Mutating a nanobody against fluoroacetyl-CoA thioesterase

The target is fluoroacetyl-CoA thioesterase from Clostridiaceae.

Target sequence: MDFSKLFKIGSTYVSEYIVKLEDTANFIGNKGVVMLSTPAMIKYMEYTTLHIVDNVIPENYRPVGTKIDVEHIKPIPVNMKVIIKVTLISIEGKKLRYNVEAFNEKNCKVGFGIYEQQIVNLEQFLNK

Starting nanobody, numbered sequentially along the chain: EVQLLESGGGEVQPGGSLRLSCAASGFAVEDNPMSWYRQAPGKQREWVSTIFPLGVTEYAESVKGRFTISRDNAKNTLYLQMSSLRAEDTAVYYCARRRWRFSGGISERHLVWGQGTLVTVKP

Structure prediction before any mutation:
Amino acid sequence: MDFSKLFKIGSTYVSEYIVKLEDTANFIGNKGVVMLSTPAMIKYMEYTTLHIVDNVIPENYRPVGTKIDVEHIKPIPVNMKVIIKVTLISIEGKKLRYNVEAFNEKNCKVGFGIYEQQIVNLEQFLNK
Amino acid sequence: EVQLLESGGGEVQPGGSLRLSCAASGFAVEDNPMSWYRQAPGKQREWVSTIFPLGVTEYAESVKGRFTISRDNAKNTLYLQMSSLRAEDTAVYYCARRRWRFSGGISERHLVWGQGTLVTVKP
Repeated sequence: MDFSKLFKIGSTYVSEYIVKLEDTANFIGNKGVVMLSTPAMIKYMEYTTLHIVDNVIPENYRPVGTKIDVEHIKPIPVNMKVIIKVTLISIEGKKLRYNVEAFNEKNCKVGFGIYEQQIVNLEQFLNK
Repeated sequence: EVQLLESGGGEVQPGGSLRLSCAASGFAVEDNPMSWYRQAPGKQREWVSTIFPLGVTEYAESVKGRFTISRDNAKNTLYLQMSSLRAEDTAVYYCARRRWRFSGGISERHLVWGQGTLVTVKP
């Protein structure tokens, strides 16, 4: 199957998340820093791409992250919103590339970059 | 509430044609992968065809060139045009919709089924 035909380049999705205590830097070795951690920001970026990819691929396929290249430039305190915007910018075979952005409640950019994932056949992937 | 109502089944001679319909409610057929499956007596339900949101279609090898999946978005209805029918096409045909849900960091997928419509190809 040609996966590129399943998607529209430029497809965009926006999600909102509340920064939970477990999403803060305090839980990755930076005690007392109760601000959104970089890994949690990336987690929410990956979650948000599922709204583009996961509902449109065949039942026996899954997206698997392969590369993340982001900058985290401003903090978001615990209990505040992080707003994630993802845009599909290219498809090459089974590889999808996204522009990913994060914003605070005042619509200030707090992070941005590129995320790549590969669509894999689940059974083949698990049998390696 | 999501509902899928198949119709258009019946008896047909070999080489004949039939058009199945699946009226959908509770969601838009164009926003989801929509599929036809079939189950012959004593056999497992098997995939027949899928139409994806952007209009790409796929078919099981056994029905390629004979069956055509389509949809009418204004009527919210999925179709299966069957031609050159054979005895082995005798089955109950089911309309299926993928339900995708993401909650609590978990992506869940399952198929929602209609009640089915019987197609019988006479010997």

All structures and binding outcomes here are computed predictions, and none has been measured in an experiment.

Q: With the starting nanobody as the template, what do V56G in CDR2 and W100P and S103G in CDR3 do?

A: Predicted binding is reduced, and the template stays. The binder's Val56 rests on target Lys5 and Leu6, while its Trp100 covers target Leu50, His51, Asp54 and Asn55, hydrogen bonding to Asp54. Binder Ser103 has no steady contact. The mutant cannot be placed reliably, but lost packing and altered loop shape are plausible causes.

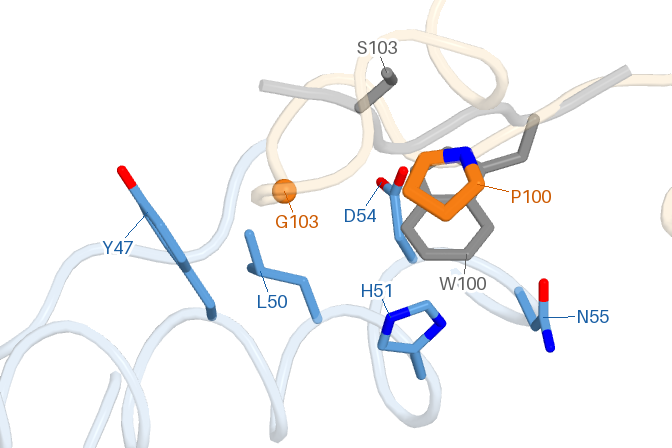
W100P and S103G near target Leu50, His51, Asp54 and Asn55, with old side chains gray, new ones orange and target residues blue. Throughout, dashed lines are the polar contacts of just the one model drawn; the text follows the consensus of the predictions, so the two can differ.

Q: What about F52Y in CDR2 with S107N in CDR3?

A: This design ranks higher and becomes the template. Binder Tyr52 keeps the phenylalanine's contacts with target Met1, Leu6 and Pro58 and adds the target's Val56. Binder Asn107 gives up serine's hydrogen bond to target Asp54 and only grazes Leu50. Fuller coverage of a nonpolar patch may explain the gain, though neither mutation is tested alone.

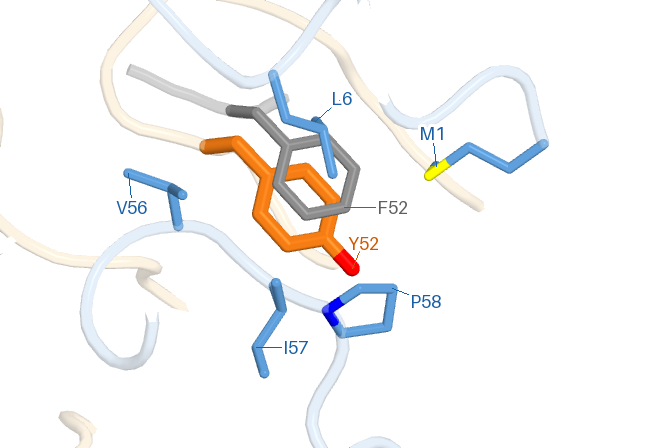
F52Y beside target Met1, Leu6, Val56, Ile57 and Pro58.

Q: How does CDR2 respond to Y52L, P53L and V56K together?

A: Predicted affinity decreases sharply, so all are dropped. In the template, binder Tyr52 and Pro53 both lean on target Val56, and the binder's own Val56 lies against target Lys5 and Leu6. No dependable complex emerges for the mutant. It loses an aromatic ring and a rigid proline, and may put a positive charge beside target Lys5.

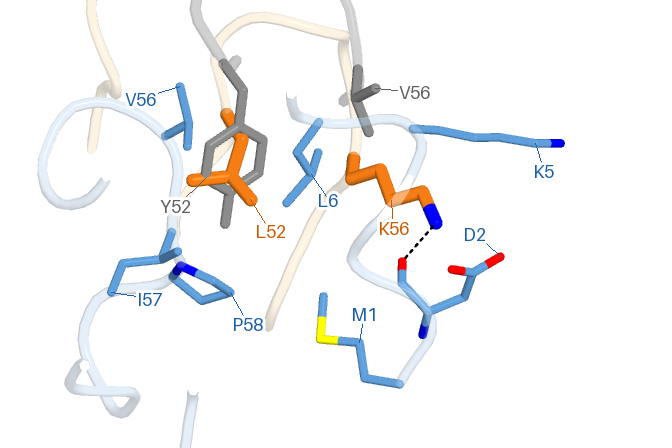
Y52L and V56K with target Met1, Lys5, Leu6, Val56 and Pro58.

Q: What follows from E58W in CDR2 and R98E in CDR3?

A: The design is far less likely to bind, by the model. Binder Glu58 touches target Met1, while binder Arg98 hydrogen bonds to the backbone of target Asp54 and Ile57 and forms a salt bridge with Glu59. The new binding mode is uncertain. Glutamate would probably repel this acidic stretch, although the bulky tryptophan could also contribute.

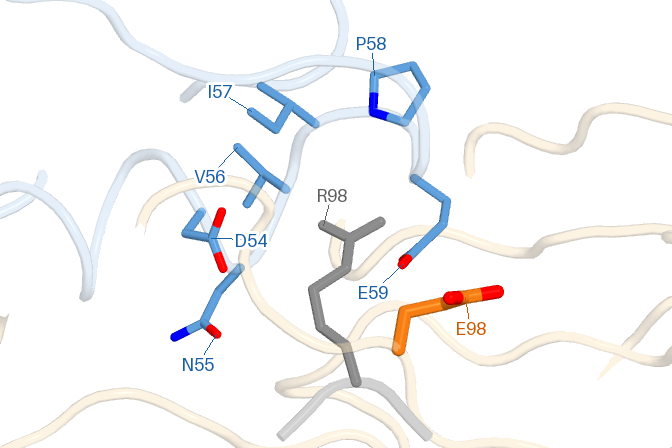
R98E, laid onto the template's pose, near target Asp54, Ile57 and Glu59.

Q: How do the larger side chains of Y52W and N107F fare?

A: They rank far lower, leaving the template as it is. Binder Tyr52 sits against target Met1, Leu6, Val56 and Pro58, and binder Asn107 just brushes target Leu50. Either new ring may be too large for its space, but the model offers no trustworthy arrangement to check.

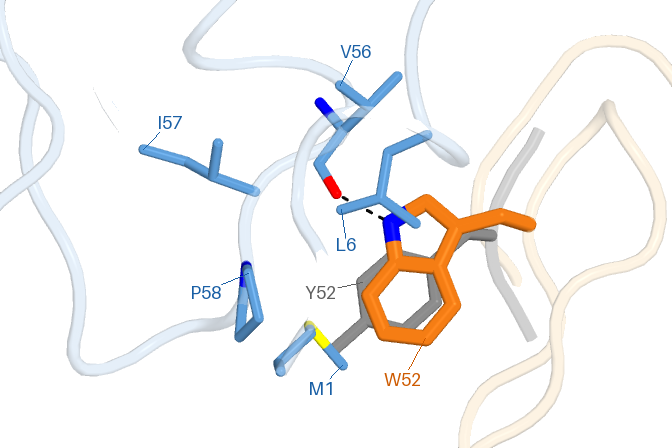
Y52W among target Met1, Leu6, Val56 and Pro58.

Q: What does W100L do by itself in CDR3?

A: Predicted binding is improved, and Leu100 joins the template. The tryptophan in this background lies on target Leu50 and Asp54, whereas leucine lies on Asp54 and Asn55. Binder Asn32 and Asn107 gain hydrogen bonds to target Asn55 and Asp54 respectively, and binder Phe102 shifts from target Tyr47 to His51. The smaller side chain seems to let its neighbors settle differently.

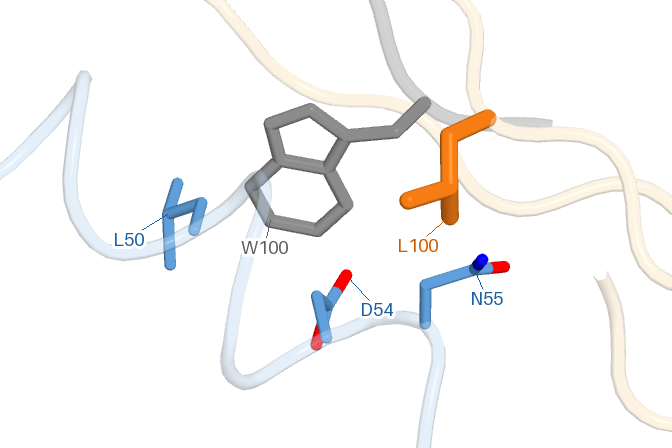
W100L next to target Leu50, Asp54 and Asn55.

Q: What if L100W is paired with H110L, also in CDR3?

A: The pair is predicted to diminish binding greatly and is not kept. Tryptophan now meets target Asp54 and Arg62, with a backbone hydrogen bond to Asn55, but binder Asp31 and Asn32 lose their bonds to that asparagine. Undoing the previous gain probably explains part of the drop. Binder position 110 has no steady contact before or after, so contacts cannot explain any share it has.

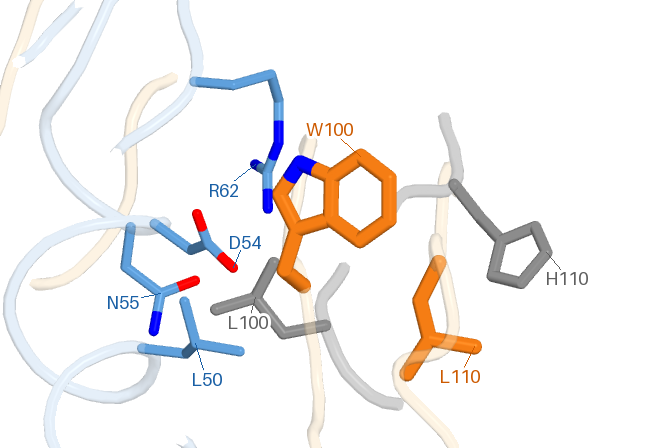
L100W and H110L with target Leu50, Asp54, Asn55 and Arg62.

Q: What happens with one mutation in each CDR: N32V, E58V and F102Y?

A: The design ranks far below the template. Valine cannot reproduce binder Asn32's side-chain hydrogen bonding, so the link to target Asn55 is at risk. The other mutations alter residues resting on target Met1 and on Leu50 and His51. Without a credible structure for the mutant, the cause stays open.

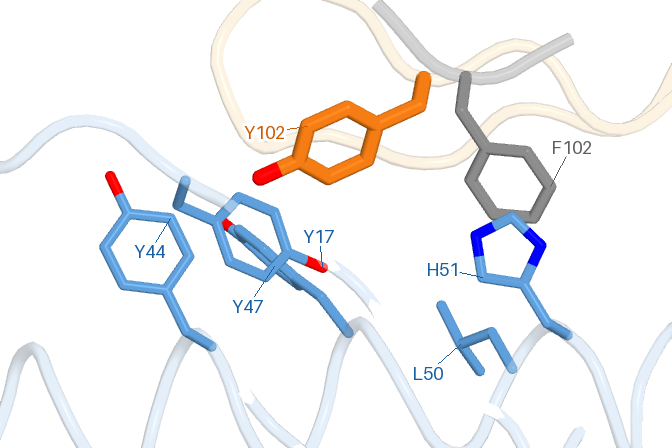
F102Y near target Tyr17, Tyr44, Tyr47, Leu50 and His51.

Q: And P53L in CDR2 with G105I in CDR3?

A: Predicted binding is strongly reduced, and the template holds. Binder Pro53 contacts target Val56, while binder Gly105 scarcely reaches target Tyr47. Proline and glycine often set the shape of a turn, so replacing them may distort the loops, though the mutant's placement is too uncertain to confirm it.

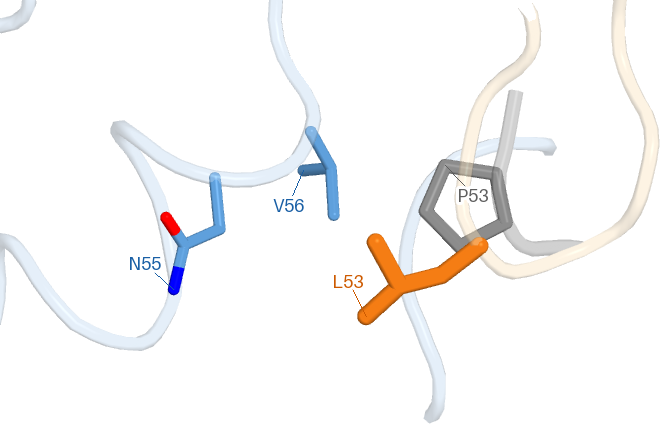
P53L beside target Asn55 and Val56.

Q: Where does a design with Y52H in CDR2 and R109G and L111F in CDR3 rank?

A: It ranks far lower and is set aside. Binder Arg109 forms a salt bridge with target Asp54 and hydrogen bonds to the backbone of Glu59 and Tyr61, and glycine has no side chain to offer instead. Histidine is also smaller and more polar than binder Tyr52, while binder Leu111 only skims target Glu59. The lost arginine is a reasonable suspect, but no reliable complex is predicted.

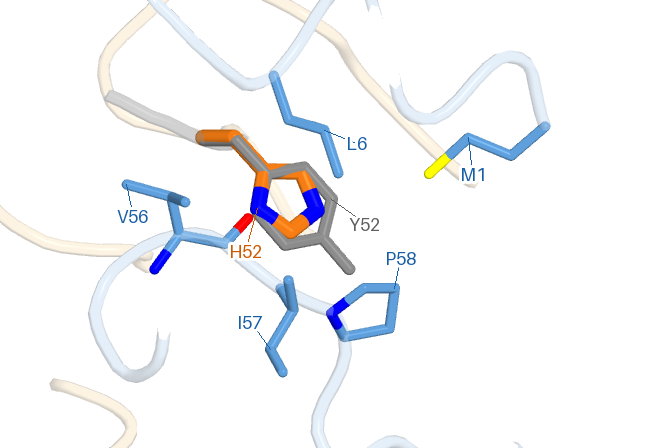
Y52H, laid onto the template's pose, with target Met1, Leu6 and Pro58.

Q: What comes of P33V in CDR1 and R99V in CDR3?

A: Predicted binding is essentially unchanged, so the template stays. Binder Pro33 rests on target Asn55, whereas valine lightly touches Asn55 and Val56. Binder position 99 has no steady contact either way. Hydrogen bonds from binder Asp31 and Asn32 to target Asn55 disappear, perhaps offset by gains such as a backbone bond from binder Gly105 to target Tyr47.

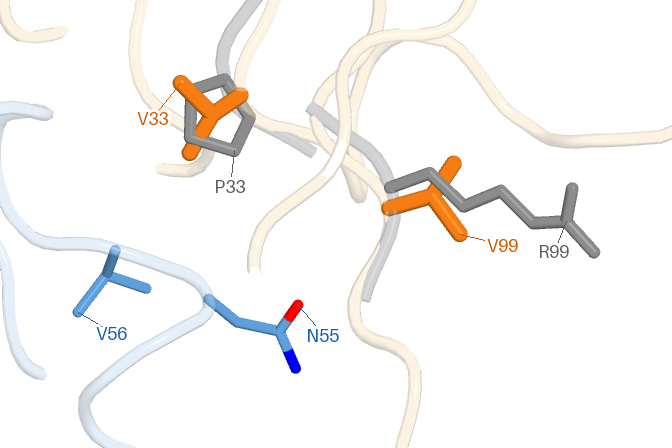
P33V and R99V near target Asn55 and Val56.

Q: What if R99V comes with L100S instead?

A: Predicted affinity increases, and both mutations are carried forward. Where binder Leu100 simply lies against target Asp54 and Asn55, serine hydrogen bonds to Asp54 and makes a backbone hydrogen bond to Asn55. Binder Val99 barely reaches that asparagine, and binder Asn32 loses its bond to it. A hydroxyl plausibly suits this polar spot, though the mutations may act together.

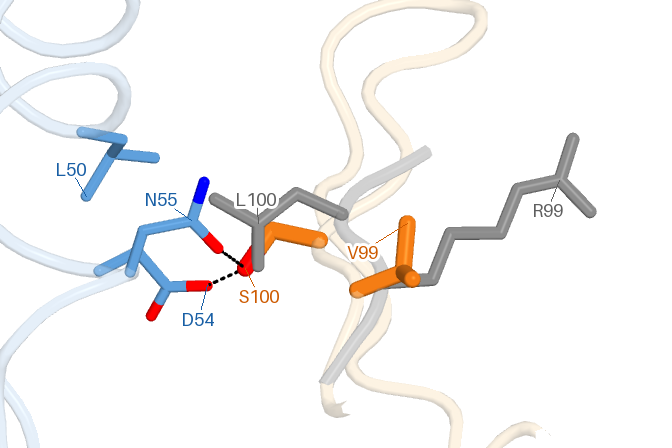
L100S and R99V with target Leu50, Asp54 and Asn55.

Q: How does the combination of P33V, S100W and N107S do?

A: It is predicted to boost binding and becomes the template. Binder Trp100 spreads over target Leu50, His51, Asp54 and Asn55 while keeping a hydrogen bond to Asp54. Binder Ser107 also bonds to that aspartate but gives up asparagine's contact with target Leu50, and binder Val33 makes only light contact. Tryptophan fares worse than leucine alongside Asn107, so the smaller serine may give it room, although no design isolates this.

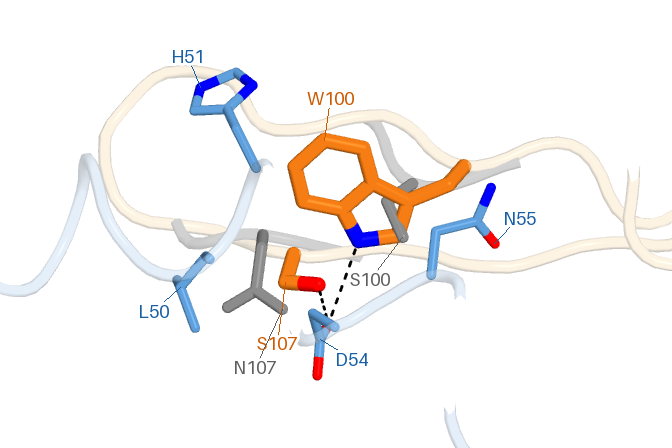
S100W and N107S beside target Leu50, His51, Asp54 and Asn55.

Q: What do Y52L and V56K do when the binder's Pro53 is left in place?

A: By the model, this design is much less likely to bind, and it is dropped. Binder Tyr52 covers target Met1, Leu6, Val56, Ile57 and Pro58, and binder Val56 meets target Met1, Lys5 and Leu6. The mutant finds no convincing fit, suggesting that this patch needs the ring, an uncharged neighbor, or both.

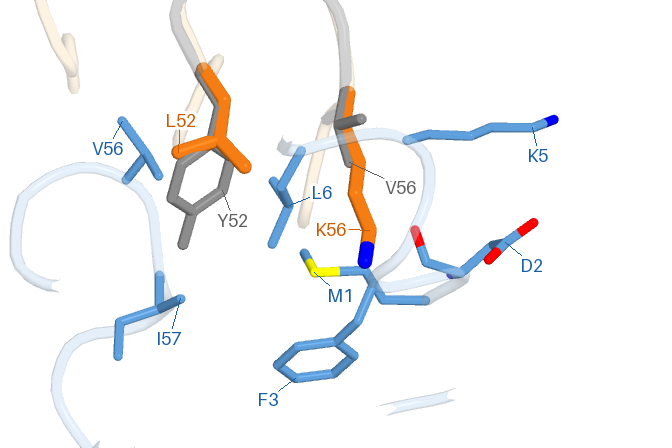
Y52L and V56K, laid onto the template's pose, near target Met1, Lys5, Leu6 and Val56.

Q: What is the effect of Y52W, R98Q and S107K?

A: Predicted affinity decreases steeply, and none is kept. Glutamine cannot retain binder Arg98's salt bridge to target Glu59. Lysine is much longer than the serine bonded to target Asp54, and tryptophan may crowd the patch around target Leu6. These remain possibilities, since the complex is not confidently modelled.

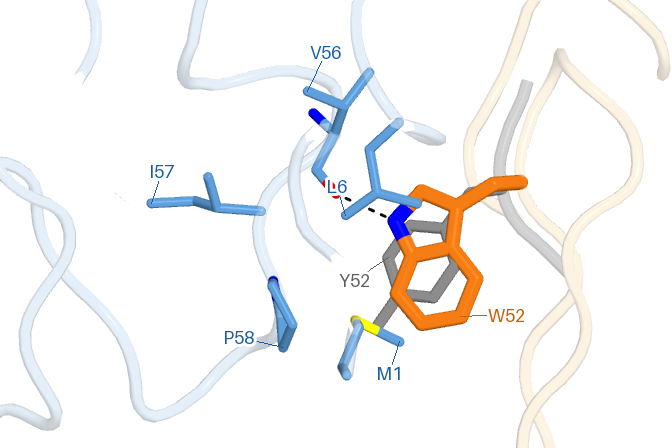
Y52W with target Met1, Leu6, Val56, Ile57 and Pro58.

Q: How about V33H in CDR1 with F102K in CDR3?

A: The design ranks far lower, so the template stands. Binder Phe102 lies on the target helix at Tyr47 and Leu50, whereas lysine contacts target Tyr17 instead. Binder His33, like valine, only grazes the target, and binder Trp100 loses touch with target Asn55. Lost aromatic packing seems the likelier cause, but histidine cannot be excluded.

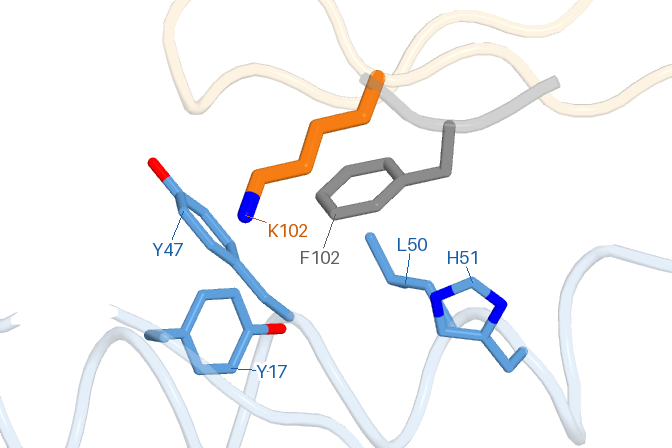
F102K near target Tyr17, Tyr47, Leu50 and His51.

The best design overall is the template produced by P33V, S100W and N107S. It ranks far higher than the starting nanobody and, with positions 100 and 107 back at their original residues, differs from it only by P33V, F52Y and R99V.

Final sequence: EVQLLESGGGEVQPGGSLRLSCAASGFAVEDNVMSWYRQAPGKQREWVSTIYPLGVTEYAESVKGRFTISRDNAKNTLYLQMSSLRAEDTAVYYCARRVWRFSGGISERHLVWGQGTLVTVKP

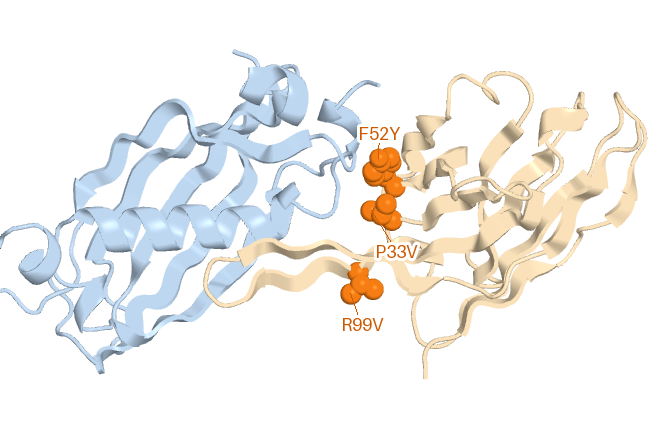
The whole final complex, with the target pale blue, the binder pale orange and side chains that differ from the start as orange spheres.

For this target, the predictions favor a CDR2 that covers the largely nonpolar patch around target Met1, Leu6, Val56 and Pro58. On the binder, that means tyrosine at 52, proline at 53 and hydrophobic side chains at 54 and 56, with Leu54 lying along target Leu6, Phe7 and Lys8.

In CDR3, they favor arginines at 98 and 109 to engage the acidic stretch from target Asp54 to Glu59, phenylalanine at 102 against the helix, and a small hydrogen bonding residue at 107. Binder position 100 depends on its surroundings: leucine, serine and tryptophan each appear in an improved design, and the highest ranked pairs tryptophan with Ser107.

The changes to avoid are inferred from combined mutations, so each is provisional. The predictions disfavor removing either arginine, putting leucine, histidine or tryptophan at binder position 52, placing lysine at 56 or 102, adding a bulky residue at 107, and making swaps likely to reshape the loops, such as P53L, W100P and G105I.